A binder for this site on the IS431mec transposase of Staphylococcus aureus faces a largely polar surface. Arginines and lysine sit among histidines, hydroxyl groups and a few aromatic rings, and covering such groups means making up for the water they lose.

Target sequence: MNYFRYKQFNKDVITVAVGYYLRYTLSYRDISEILRERGVNVHHSTVYRWVQEYAPILYQIWKKKHKKAYYKWRIDETYIKIKGKWSYLYRAIDAEGHTLDIWLRKQRDNHSAYAFIKRLIKQFGKPQKVITDQAPSTKVAMAKVIKAFKLKPDCHCTSKYLNNLIEQDHRHIKVRKTRYQSINTAKNTLKGIECIYALYKKNRRSLQIYGFSPCHEISIMLAS

Starting minibinder, 86 residues: HLSPEIEQLQEAYENALEAIREDPDSDEAEEAFMAFMYSLGFIANKYENSDDLENRRVFLRLKAKLEELGRRYYPDDYENYLREIQ

Folding the sequences together gives this model.
């Protein structure tokens, strides 16, 4: 299935629409209205389709290029409402606050936490320190990880104050009014949101003269 | 046996139907409908003419349900979708 072949719109219109949705708290209808004011008629359902199509692609391109992590990880979960029911988004950042990965799960148990940490180790190697909250499921999962991967016994740190950075880092997701309809479509959207946020965080920490452009970043990734 | 893609499409249909019955004018119902519509569109090339008769039959039934829901509740979205797939 190749939605690009039969599209009426220039690649730049697509990248602007997707970039605005993933970067800002705008609805599909808001974006359609913004584009219409500029003389470009894009139906809001088309914007929805583009976000579902490109968001997971952007995340995979970004993830392939993001192979390094500093040795200290902060891992936490936040709640995402999907059709009125709570699911859990696991997130990890490194010592410098760079995004490592996200993973959406229906359960907040030791199996989910273990699987997420194993996935991080597979991609980034062994951490020296992992900072989490004091949740029992996370404590059990970390004990299993330390044994399975032969990490140092003092690898796991739990402290309310030390975990504050990742708790604050959830805000880009928590501020949105997105109404998720299924775990699969939520996965796609959240991957795109996180990818753009990861690039935004990296840009903010660099000595760049110009501001962040989600549209420019998307154009670069899709040209690869 | 039904493929995972057809099972996921059936679930998307059921989600849309439930949301529409609750409040067809809500953003939730329209987004559930769009999720169903584009999920069907993404797999149509694989299943519409499939030699797997069970999966094909379920797909075609769901395609008819998409038309029914679209024409009744979201004709604007459905007609835009039809333009995109031509």

Every structure here is modeled, and every verdict on binding is predicted from the modeled interface rather than measured. The starting design meets the target mainly through helices 2 and 4 and serves as the current lead until something overtakes it. Mutations are always in the binder and are made on the current lead.

## Design 1

Q: What does F42→R do in helix 2?

A: It is predicted to bind worse and is dropped. Binder F42 lies against target R49, whereas the mutant cannot be placed reliably. Replacing a ring with a positive charge beside an arginine plausibly causes repulsion.

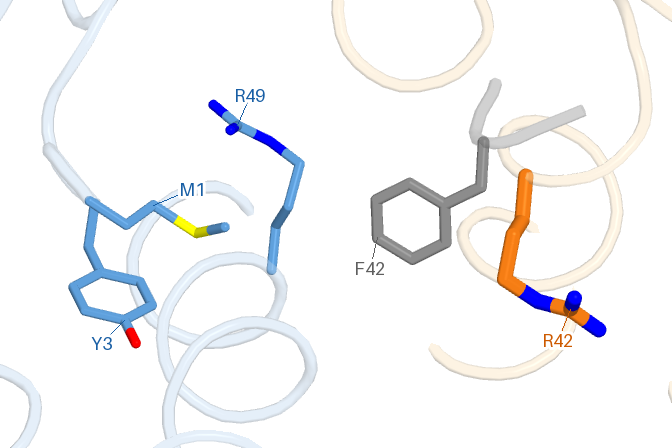
F42→R with target M1, Y3 and R49, showing the old side chain in gray, the new in orange and target residues in blue. Dashes in these pictures mark polar contacts in a single prediction; the description keeps to bonds found in a majority of the models.

## Design 2

Q: How do N15→E (helix 1), E28→D and L40→F (helix 2), and D77→V (helix 4) fare together?

A: The design comes out slightly ahead in the prediction and becomes the current lead. Binder E15 still touches target K83 but loses the hydrogen bond, D28 keeps the salt bridge to target R179, and F40 makes no lasting contact. Binder V77 trades a hydrogen bond to target H44 for packing against H43. No single mutation can be credited.

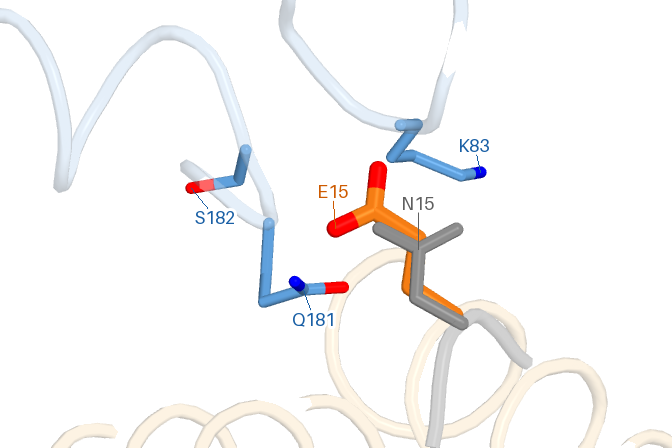
N15→E with target K83, Q181 and S182.

## Design 3

Q: What follows from Y13→S and E14→D (helix 1), M34→I (helix 2) and Y78→W (helix 4)?

A: Predicted binding is about the same, so the current lead stays. Binder I34 rests against target S45 and Y48 as methionine does, and the other mutated positions lie off the interface.

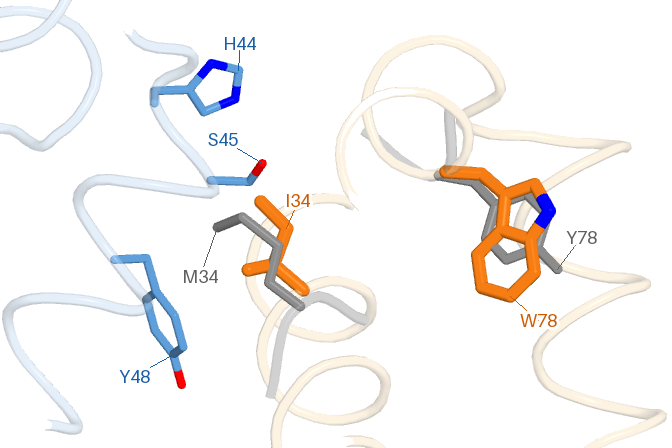
M34→I and Y78→W with target H44, S45 and Y48.

## Design 4

Q: What about M34→L and A35→Q in helix 2, with V77→A and E79→R in helix 4?

A: The predicted effect is negative, and none is kept. Binder L34 retains methionine's contacts, Q35 gains hydrogen bonds to target S182 and T185, and R79 has no steady partner. However, binder A77 only grazes target H43, and binder Y38 loses a hydrogen bond to target S45. Those losses may outweigh the new bonds.

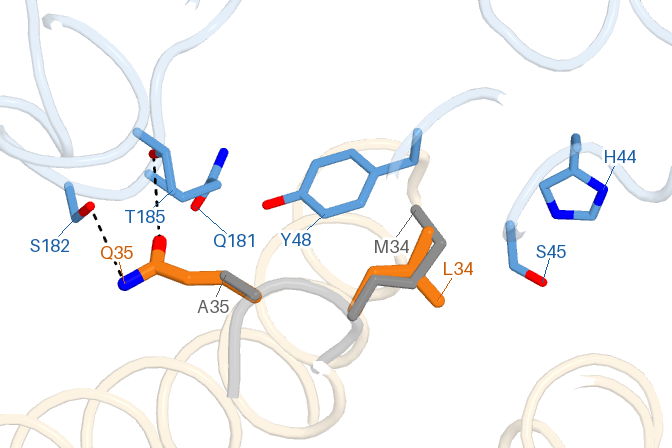
M34→L and A35→Q with target S45, Y48, S182 and T185.

## Design 5

Q: How does E30→G in helix 2 fare?

A: It is predicted to bind far worse and is discarded. Binder E30 forms a salt bridge with target R29 and a hydrogen bond with target H44. Glycine offers no side chain for either and tends to loosen helices, which may explain why no dependable bound arrangement emerges.

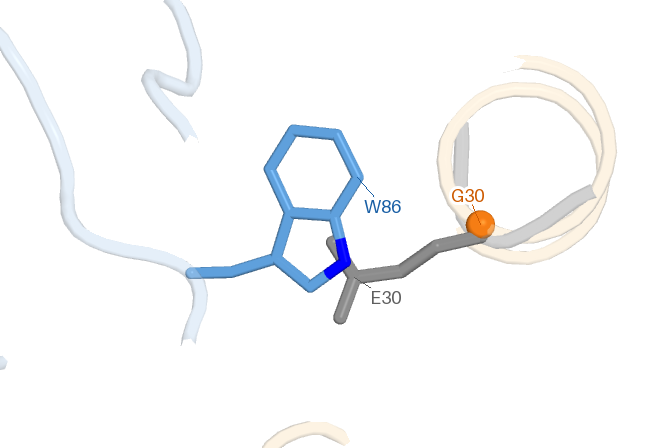
E30→G with target W86, the old binder overlaid on the new pose.

## Design 6

Q: What happens with A32→T and Y38→K, both in helix 2?

A: The pair comes out far behind in the prediction and is dropped. In the current lead, A32 touches target Q181, while Y38 hydrogen-bonds to target S45 and nestles against Y48 and R49. The mutant's placement is uncertain. Swapping that ring for a positive charge near target R49 is the likelier cause, though it is not tested alone.

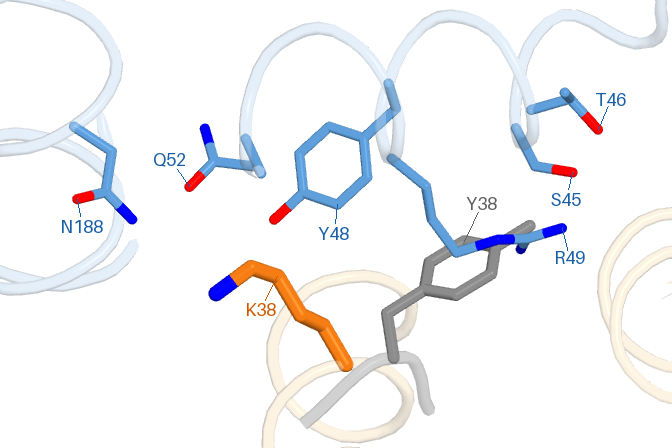
Y38→K with target S45, T46, Y48 and R49.

## Design 7

Q: What do Q8→E and A19→S do in helix 1?

A: The prediction is essentially level, and neither is carried forward. Binder E8 gains a hydrogen bond to target N184, and S19 gains one to target K83. These may be offset as binder E18 loses its salt bridge to K83 and binder Y38 loses a hydrogen bond to target S45.

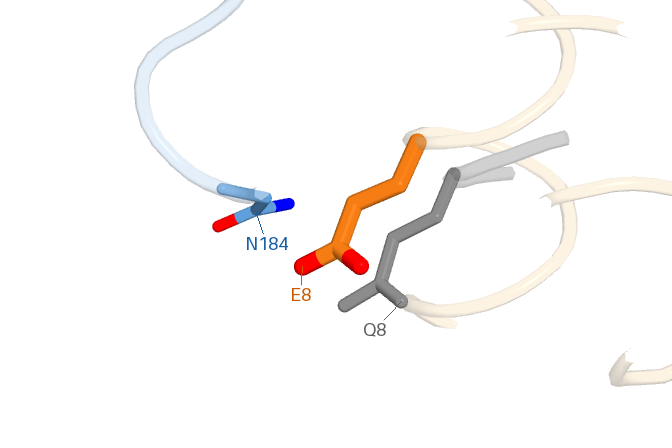
Q8→E with target N184.

## Design 8

Q: How do D28→E and M34→H (helix 2) combine with N80→A and E84→S (helix 4)?

A: The predicted effect is strongly negative, so the current lead stands. The model cannot settle on a placement. Binder N80 normally hydrogen-bonds to target S45 and T46, while E84 bonds to T46 and pairs with target R49, so shortening both probably dismantles that network. Binder H34 may also suit target Y48 less than methionine does. Binder E28 is less suspect, since it reaches target R179 in the starting design.

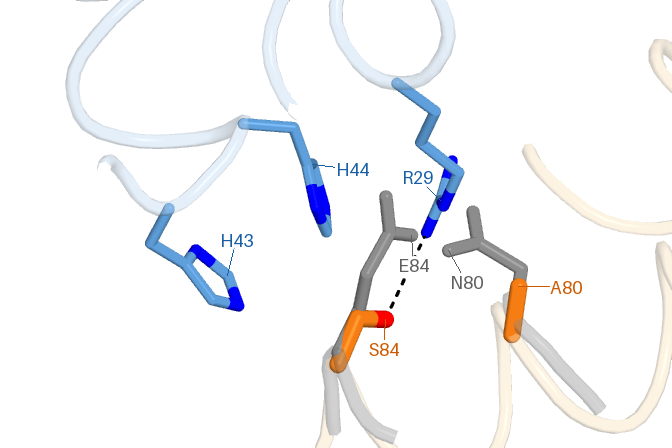
E84→S and N80→A with target R29, H43 and H44, the old binder overlaid on the new pose.

## Design 9

Q: What comes of Q8→D and E15→N in helix 1?

A: Predicted binding hardly moves, and the current lead remains. Binder D8 hydrogen-bonds to target N184, and N15 adds backbone-mediated bonds with target K83 and Q181. Binder E18 again loses its salt bridge, perhaps canceling the gain.

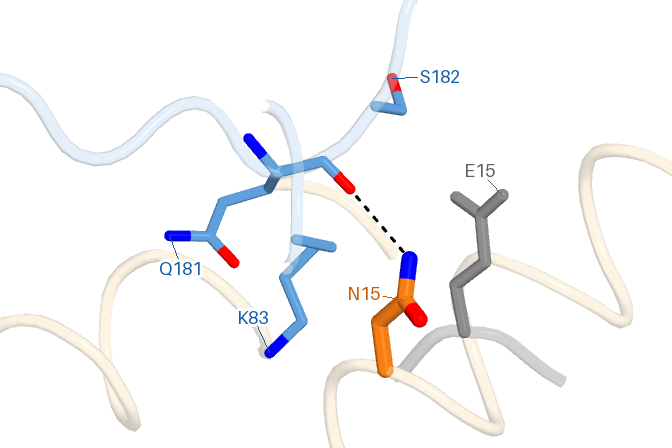
E15→N with target K83, Q181 and S182.

## Design 10

Q: What happens with A32→D and A35→R in helix 2?

A: This design is predicted to bind better and becomes the current lead. Binder D32 stays against target Q181 and gains a salt bridge to target K83, which binder E15 and E18 release. Binder R35 lies along target S182 and T185, where alanine hardly reaches, although it brings a like charge near K83. The neighboring aspartate may soften that repulsion, but their contributions are not separated.

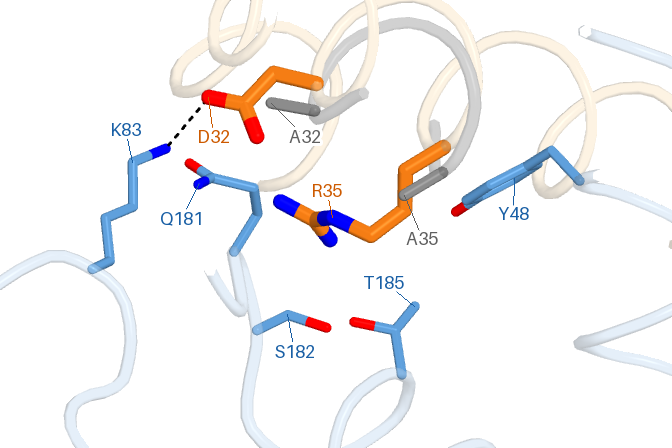
A35→R and A32→D with target K83, Q181, S182 and T185.

## Design 11

Q: What does Y81→F do in helix 4?

A: The predicted effect is positive, making this the current lead. Binder Y81 has no stable target contact, while F81 brushes target Y3. Binder I85 now also meets Y3, and F42 gains packing against target R49 and E53, though V77 leaves target H43. Removing the hydroxyl may help neighboring nonpolar groups settle.

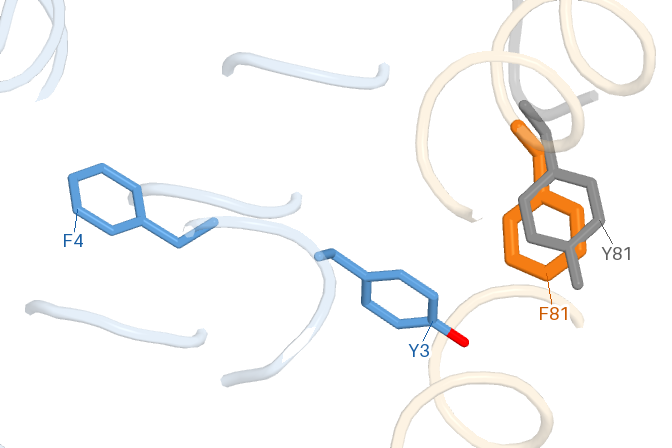
Y81→F with target Y3 and F4.

## Design 12

Q: How does D28→H in helix 2 fare?

A: It comes out behind in the prediction and is set aside. Histidine still touches target Q181 but loses aspartate's hydrogen bond to it and the salt bridge to target R179. Binder D32 also loses its bridge to target K83. Since both aspartate and glutamate pair with R179, negative charge appears to matter here.

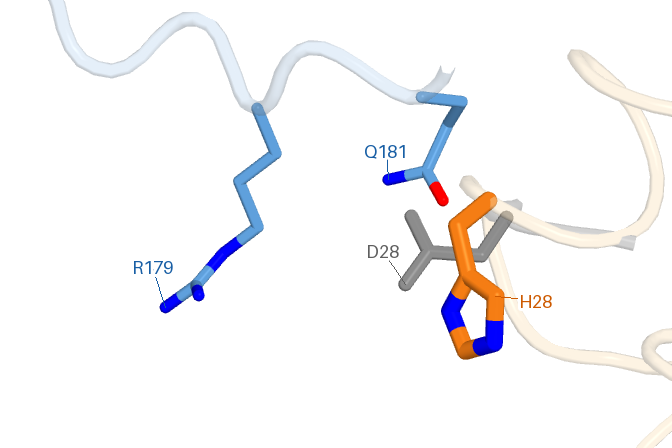
D28→H with target R179 and Q181.

## Design 13

Q: What about A19→S in helix 1 with D51→S in a loop?

A: The pair is predicted to bind slightly better and joins the current lead. Binder S19 now skims target K83, position 51 stays off the interface, and binder V77 regains target H43. These small shifts do not clearly explain the gain.

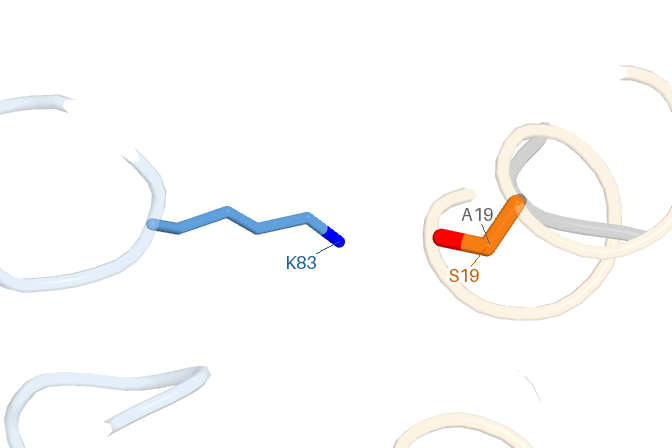
A19→S with target K83.

## Design 14

Q: What follows from Q8→E (helix 1) and N45→D (helix 2)?

A: The predicted effect is neutral, and neither is kept. Binder position 8 only grazes target N184 either way. Binder D45 stays against target Y3 but loses the hydrogen bond to the backbone of target N2, apparently at little net cost.

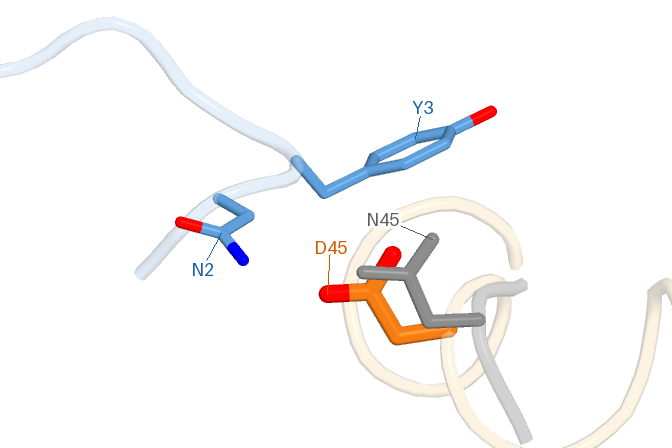
N45→D with target N2 and Y3.

## Design 15

Q: What do S50→T in a loop and L60→E in helix 3 do?

A: They leave predicted binding about even, so the current lead holds. Neither position engages the target before or after. Binder Y38 and F42 lose contact with target F4, and F42 with target R49, without an evident penalty.

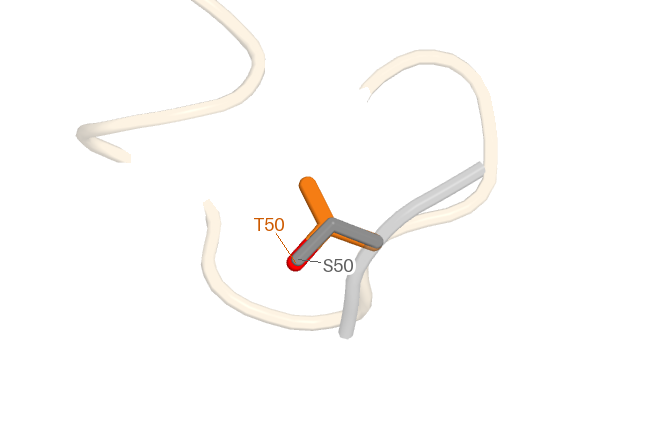
S50→T, with no target residue near enough to draw.

## Design 16

Q: How do Q8→E (helix 1), D27→E and R35→A (helix 2), and S50→T (loop) fare together?

A: They are predicted to bind worse and are dropped. Binder A35 touches target Q181 but gives up arginine's contacts with S182 and T185, and binder E31 leaves target Y48 and Q181. New bonds from binder E8 to target N184 and binder E15 to target K83 do not compensate. Binder positions 27 and 50 lack steady contacts, and Q8→E and S50→T appear in neutral designs, so R35→A is the likeliest cause, though it is not isolated.

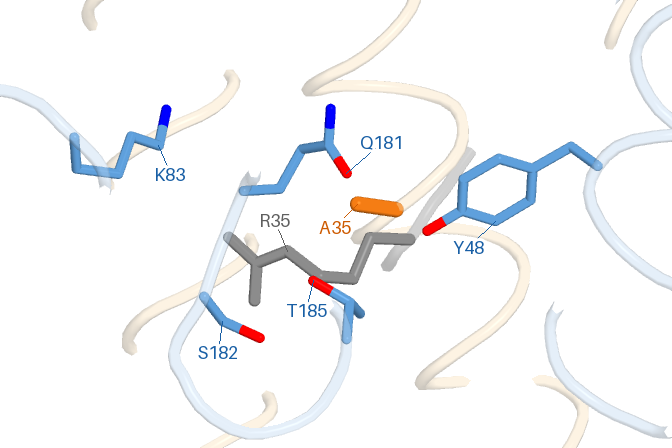
R35→A with target Y48, K83, Q181, S182 and T185.

## What the target wants

Design 13 is the best overall and is predicted to bind far better than the start, with a confidently modeled interface. It carries N15→E, A19→S, E28→D, A32→D, A35→R, L40→F, D51→S, D77→V and Y81→F.

Final sequence: HLSPEIEQLQEAYEEALESIREDPDSDDAEEDFMRFMYSFGFIANKYENSSDLENRRVFLRLKAKLEELGRRYYPDVYENFLREIQ

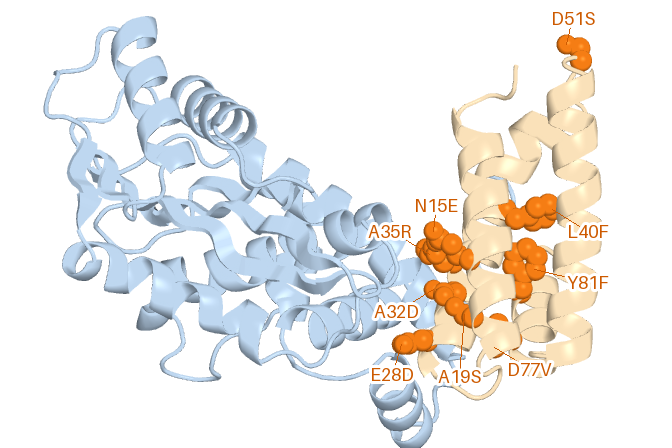
The final complex, with the target in pale blue, the binder in pale orange and side chains that differ from the start as orange spheres.

The predictions favor acidic side chains facing the target's positive charges: binder D28, E30, D32 and E84 pair with target R179, R29, K83 and R49, respectively. At the center, they favor aromatic binder Y38 and F42 and a nonpolar residue at 34 against the target helix bearing S45, Y48 and R49, with binder N80 and E84 hydrogen-bonding to its hydroxyl groups. They also favor the long binder R35, alongside D32, reaching target S182 and T185, and phenylalanine over tyrosine at binder 81, near target Y3 and F4.

The predictions argue against removing the acids at binder 28 or 30, replacing the rings at 38 or 42 with positive charges, or shortening 35, 80 and 84, although the evidence at 35, 38, 80 and 84 comes only from combined mutations. Extra hydrogen bonds from helix 1 bring no clear predicted benefit.